Biochemist: What surface of the target does the binder cover? The target is a DUF5659 domain-containing protein from Geobacteraceae, possibly just one domain of it, and the binder is an antibody Fv.

The target sequence is: MTRPPEFQTTDLDLAAAIMTGTGKQPGAFRQPGQPLVAFEFKDDEATRAIILSYASGDLCQNVKRFAACRAWLYRQAKGVR

The starting heavy and light chains are: VH: QVQLVQSGAEVKKPGSSVKVSCKASGGIFSNYEISWVRQAPGQGLEYLGEVNPGLDFTNYNKKFKGRVTITADKSTSTAYMELSSLRSEDTAVYYCARETFYIGRYVKYEYYWGQGTMVTVSS VL: DVVMTQSPLSLPVTLGQPASISCRSSQSLVLANGNSLLNWFQQRPGQSPRRLIYKVSNRDSGVPDRFSGSGSGTDFTLKISRVEAEDVGVYYCMQSSLDPNTFGQGTKLEIK

Structural biologist: It covers a helix running from Arg70 to Val80, the terminal Arg81, and nearby loop residues including Leu12, Pro35 and Leu36. The structures and outcomes I describe are computed predictions, plausible but unchecked by experiment. Numbering runs sequentially along each chain and follows no antibody scheme.

Biochemist: In predicted binding, is heavy F57M/T100R an improvement or a regression from the starting sequence?

Structural biologist: A large regression. Heavy Phe57, in CDR-H2, lies against target Leu12, Arg70, Ala71 and Tyr74, whereas methionine reaches only Arg70 and Tyr74. In CDR-H3, the backbone of heavy Thr100 hydrogen-bonds to target Arg81, but the arginine replacing it finds no lasting partner. Heavy Tyr109 also loses its hydrogen bond to Arg81. Either substitution could be responsible. The start remains the parent sequence, meaning the best so far, on which the next mutant is built.

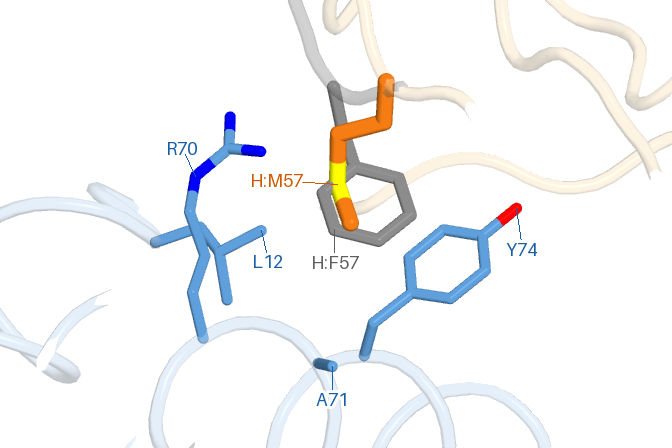
Heavy F57M is shown with the old side chain in gray, the new one in orange, and target Leu12, Arg70, Ala71 and Tyr74 in blue. These views use one predicted model apiece and draw its polar contacts as dashes; the text counts only contacts that most of the models share.

Biochemist: Does heavy F57Y/light N101D sacrifice predicted binding strength?

Structural biologist: No, computed strength improves, and both substitutions enter the parent sequence. Heavy Tyr57 keeps the ring and the same target neighbours as phenylalanine. In CDR-L3, the hydrogen bond from light Asn101 to target Arg75 becomes a salt bridge from aspartate, and heavy Glu50 now pairs with that arginine too. Better charge matching is a plausible reason, though I cannot separate the two substitutions.

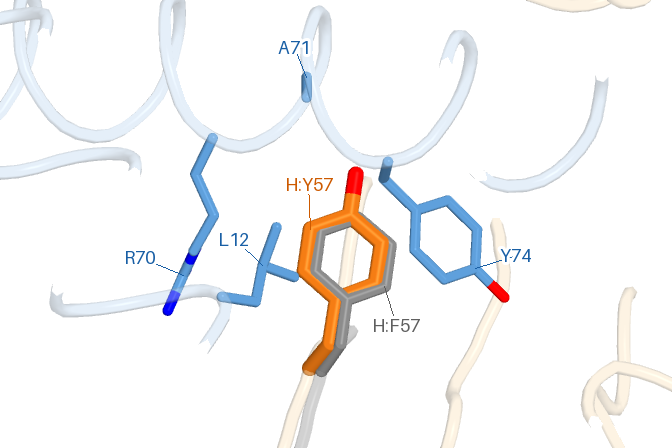
Heavy F57Y is shown beside target Leu12, Arg70, Ala71 and Tyr74.

Biochemist: Is modelled binding enhanced by heavy E99D?

Structural biologist: No, it is essentially unaltered, so the parent sequence stays. Heavy Glu99, in CDR-H3, forms salt bridges with target Lys78 and Arg81. The shorter aspartate keeps only the bridge to Arg81, which suggests that this position's link to Lys78 is dispensable.

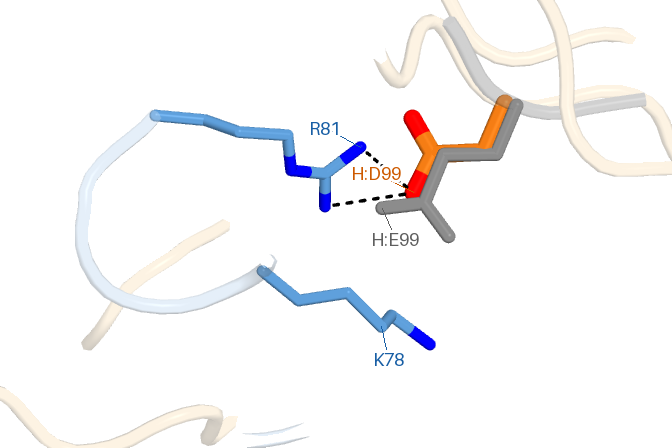
Heavy E99D is shown with target Lys78 and Arg81.

Biochemist: Is light S96A expected to bind better or worse than the parent sequence?

Structural biologist: Neither; it performs on par and is not kept. This CDR-L3 residue hydrogen-bonds to target Arg75 through its own backbone, and alanine does the same without the hydroxyl.

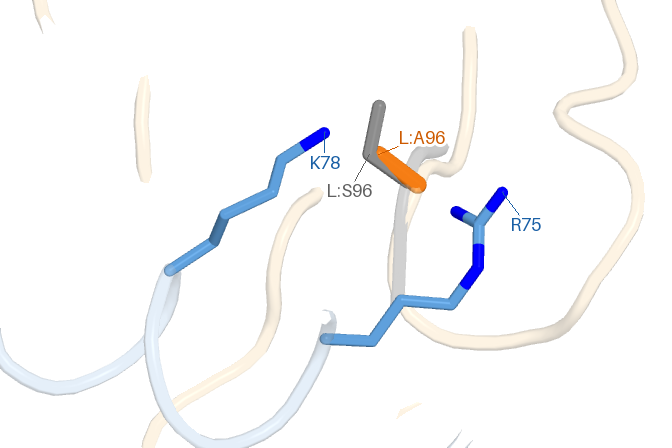
Light S96A appears with target Arg75 and Lys78.

Biochemist: Does light L98V cost any predicted strength?

Structural biologist: No, that is preserved. Light Leu98, also in CDR-L3, only grazes target Arg75, as does the smaller valine, so there seems little to lose or gain. Leucine stays.

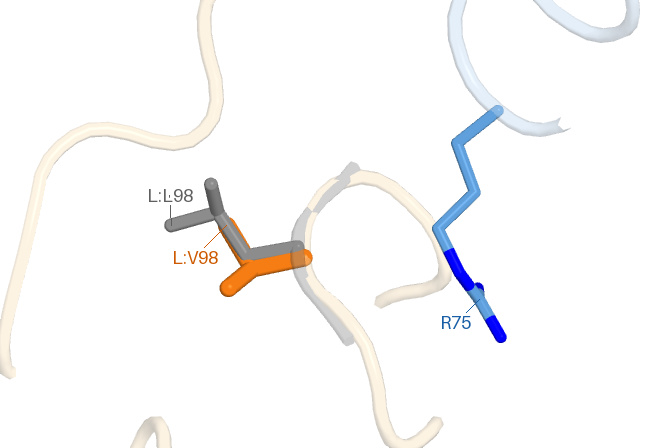
Light L98V is shown near target Arg75.

Biochemist: Does light S97E enhance computed binding?

Structural biologist: No, it diminishes it, and serine stays. Either residue at this CDR-L3 position makes only marginal contact with target Arg75. Elsewhere, light Asp99 gains contact with target Ala71, while light Leu37 loses contact with target Gly79. The added acid forms no salt bridge, but these contacts do not clearly explain the decline.

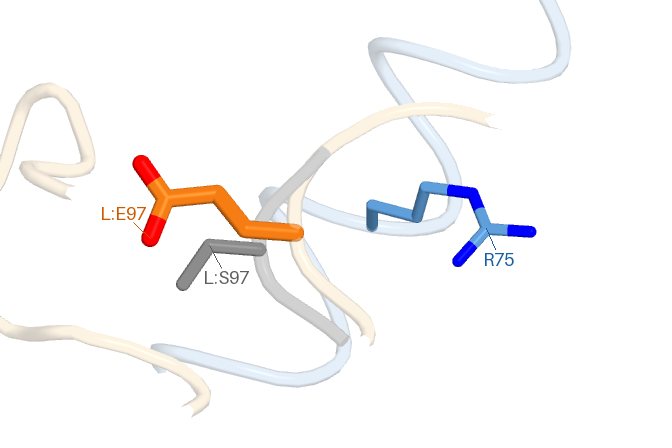
Light S97E is shown near target Arg75.

Biochemist: For predicted binding, is light S96G/L98G a step forward or back?

Structural biologist: Neither; it matches the parent sequence, which stays. Light Gly96 retains the backbone hydrogen bond to target Arg75, and light Gly98 adds another where leucine hardly made contact. Light Asn33 also meets target Val80, but heavy Glu50 loses its salt bridge to Arg75. The gains may be offset by that loss or by the flexibility of glycine.

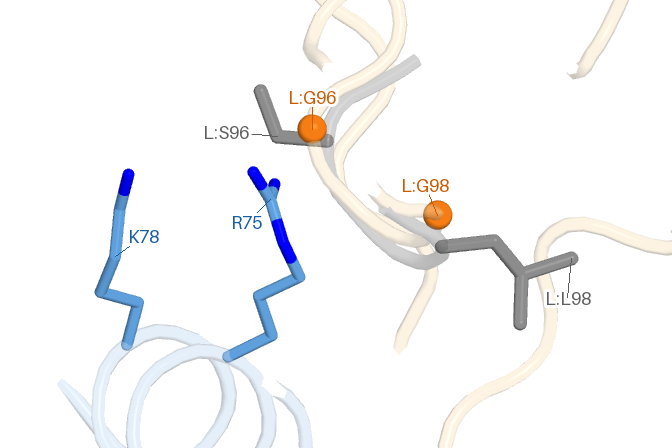
Light S96G/L98G appears with target Arg75 and Lys78.

Biochemist: Is modelled strength sacrificed with light S97D?

Structural biologist: No, it holds steady, and the parent sequence is unchanged. Aspartate, like serine, only brushes target Arg75. Negative charge alone therefore seems an unlikely explanation for the glutamate result; the extra length may matter.

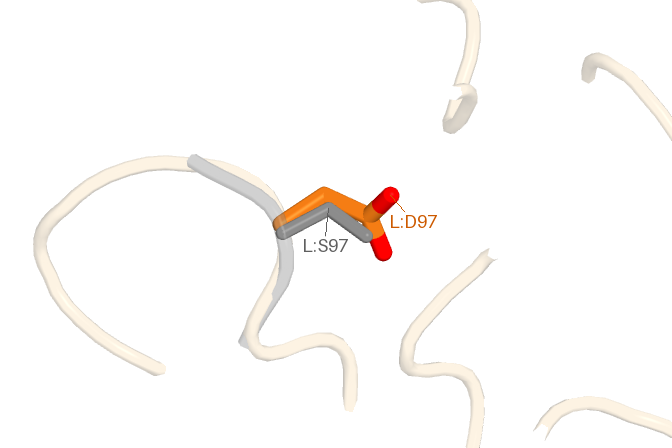
Light S97D is shown with no target residue close enough to draw.

Biochemist: Is binding expected to be enhanced by heavy L55Y?

Structural biologist: Yes, it is, and the substitution joins the parent sequence. In CDR-H2, heavy Leu55 rests only on target Tyr74. Tyrosine keeps that contact, extends to target Leu12 and Leu36, and hydrogen-bonds to the backbone of target Val37. A ring with a polar tip seems well suited to this spot between helix and loops, where nonpolar side chains lie beside an accessible backbone.

There are changes elsewhere too. Heavy Tyr102 and Ile103 gain contacts with target Gln34 and Arg30, respectively, while heavy Tyr57 leaves target Ala71 and heavy Thr100 loses its hydrogen bond to target Arg81.

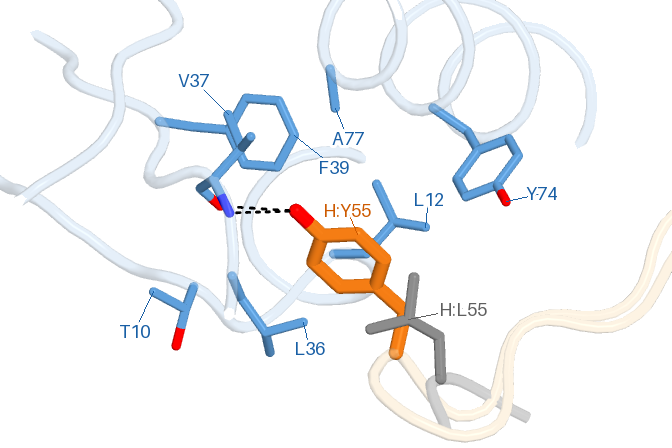
Heavy L55Y is shown among target Thr10, Leu12, Leu36, Val37, Phe39, Tyr74 and Ala77.

Biochemist: In computed binding, is light L37I an improvement or a regression?

Structural biologist: Neither; it comes out level, so leucine stays. Light Leu37, in CDR-L1, sits against target Lys78, and isoleucine touches Gly79 as well. Light Lys55 and Ser96 gain hydrogen bonds to the target helix, but heavy Glu99 loses its salt bridge to Lys78 and some packing around target Arg75 disappears. It looks like an even trade.

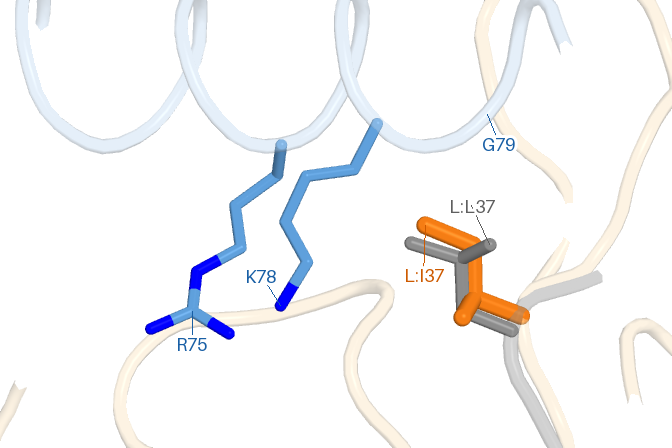
Light L37I appears with target Arg75, Lys78 and Gly79.

Biochemist: Does heavy E99W give up predicted strength?

Structural biologist: No, it is about the same, and the mutant is not carried forward. The salt bridge to target Lys78 goes, and tryptophan makes no stable contact in its place. Nearby, heavy Phe101 exchanges target Tyr74 and Ala77 for Pro35. As with aspartate, the bridge from this position appears unnecessary.

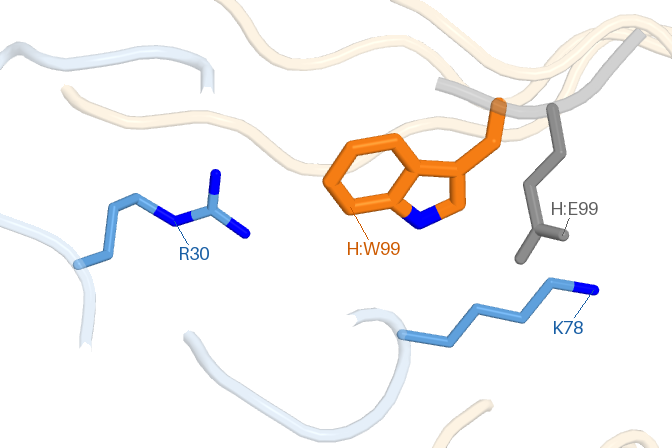
Heavy E99W is shown with target Arg30 and Lys78.

Biochemist: Is modelled binding enhanced by heavy Y55E/light L37Q?

Structural biologist: No, it is greatly diminished, and neither substitution is kept. The binder shifts on the target. Heavy Glu55 still touches target Tyr74 and makes a backbone hydrogen bond to Arg70, but tyrosine's contacts with Leu12, Leu36 and Val37 are gone. Heavy Tyr57 loses target Leu12 as well. Light Gln37 replaces leucine's packing on target Lys78 with a hydrogen bond to its backbone, and touches Gly79. I suspect the loss of the ring from a nonpolar patch, though the light substitution may contribute.

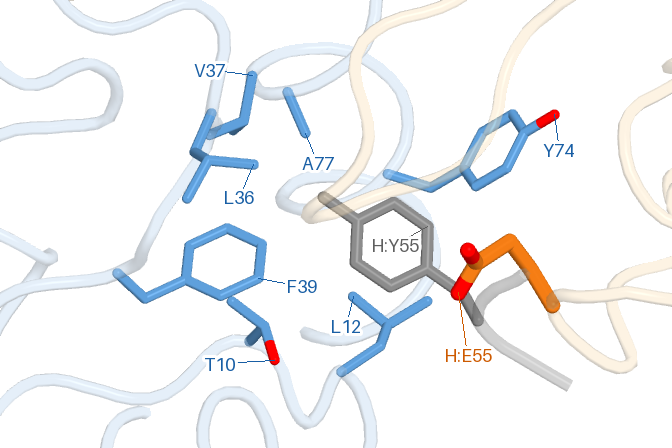
Heavy Y55E is shown among target Thr10, Leu12, Leu36, Val37, Phe39, Tyr74 and Ala77.

Biochemist: Is heavy Y55W/Y57K a predicted improvement or regression in binding?

Structural biologist: A regression, so both tyrosines stay. Heavy Trp55 lies against target Leu12, Val37, Phe39, Tyr74 and Ala77, and hydrogen-bonds to the backbone of Thr10 instead of Val37. Heavy Lys57 loses the contact with target Leu12 and puts a positive charge near target Arg70. The salt bridge from heavy Glu50 to target Arg75 also breaks. Repulsion and lost packing at heavy position 57 could explain the result, but the effect of tryptophan alone is unknown.

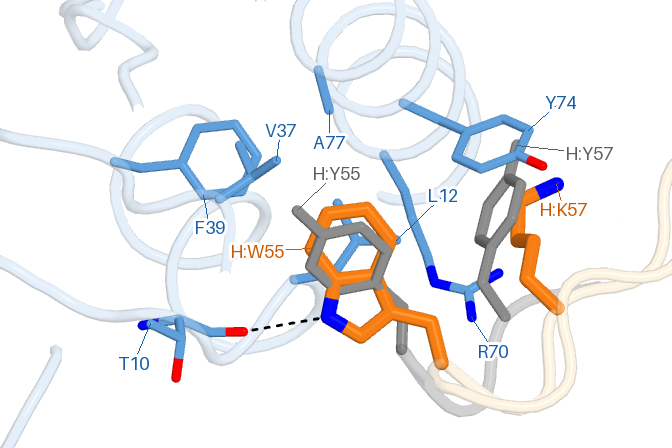
Heavy Y55W/Y57K appears with target Thr10, Leu12, Val37, Phe39, Arg70, Tyr74 and Ala77.

Biochemist: Does light N33H sacrifice computed strength?

Structural biologist: No, it is preserved. Light Asn33, in CDR-L1, hydrogen-bonds to the backbone of target Gly79. Histidine bonds to the backbone of target Gln76 instead and rests against Gly79 and Val80. The end of the helix seems to accept either polar side chain, and asparagine stays.

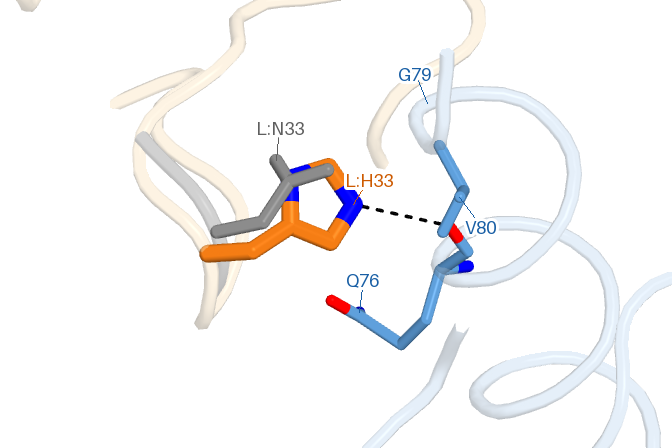
Light N33H is shown with target Gln76, Gly79 and Val80.

Biochemist: Is predicted binding enhanced by heavy I103R?

Structural biologist: Yes, it is enhanced, and this mutant becomes the parent sequence. Heavy Ile103, in CDR-H3, touches target Arg30 and Arg81, yet the new arginine has no persistent target contact. Heavy Asn31 and Tyr32 now meet target Pro35. Heavy Glu50 gains a hydrogen bond to target Tyr74 as heavy Asn52 loses one, and Glu50 gives up its bridge to target Arg75. The benefit may come from this rearrangement, but the arginine's own contacts do not explain it.

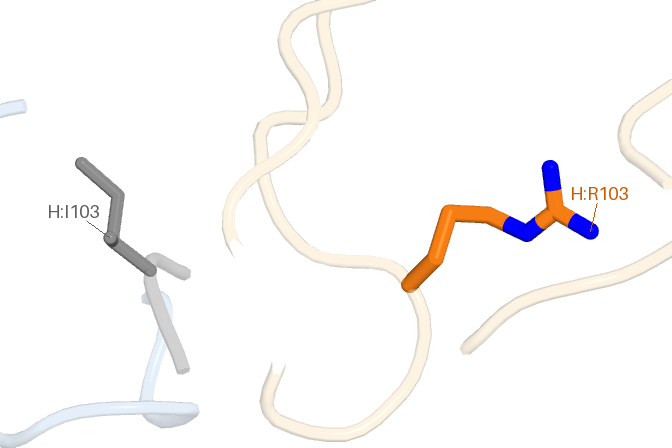
Heavy I103R is shown with the old binder laid onto the new pose and no target residue close enough to draw.

Biochemist: Which design is best overall?

Structural biologist: The one carrying heavy L55Y/F57Y/I103R and light N101D. It is predicted to bind far better than the start, and its interface is modelled with confidence.

Its sequence is: VH: QVQLVQSGAEVKKPGSSVKVSCKASGGIFSNYEISWVRQAPGQGLEYLGEVNPGYDYTNYNKKFKGRVTITADKSTSTAYMELSSLRSEDTAVYYCARETFYRGRYVKYEYYWGQGTMVTVSS VL: DVVMTQSPLSLPVTLGQPASISCRSSQSLVLANGNSLLNWFQQRPGQSPRRLIYKVSNRDSGVPDRFSGSGSGTDFTLKISRVEAEDVGVYYCMQSSLDPDTFGQGTKLEIK

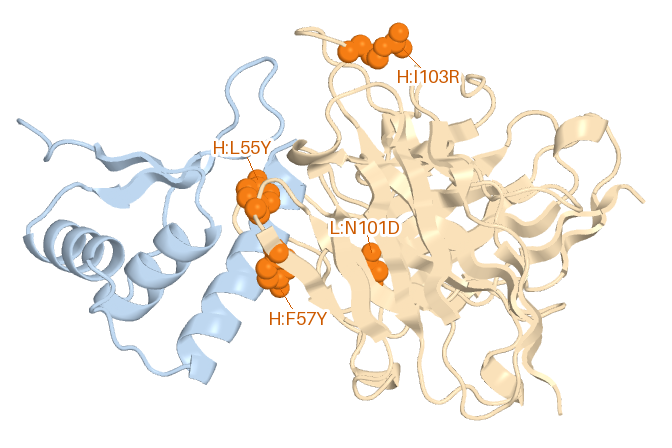
The whole final complex is shown with the target in pale blue, the binder in pale orange, and side chains that differ from the start as orange spheres.

Biochemist: So what does this target want from a binder?

Structural biologist: The predictions favor aromatic side chains at heavy 55 and 57, covering target Leu12 and Tyr74. Tyrosine at heavy 55 has the clearest support, since it helps as a single substitution and also bonds to the target backbone. The evidence at heavy 57 comes only from paired substitutions.

They also favor acids facing the helix's basic residues, with light Asp99 and Asp101 at target Arg75, and heavy Glu33 and Glu50 at target Lys78. Around these, heavy Phe101, Tyr102 and Tyr109 lay rings on the target's Arg30 to Pro35 loop and Arg81, while light Asn33 and Asn35 offer hydrogen bonds to the end of the helix. Arginine is preferred to isoleucine at heavy 103, perhaps indirectly. Heavy 99 and light 96 and 98 tolerate the replacements tried, without gain.

The predictions argue against glutamate at light 97 and, less certainly because the substitutions come in pairs, against an acid at heavy 55, arginine at heavy 100, or giving up the ring at heavy 57 for methionine or for a lysine beside target Arg70.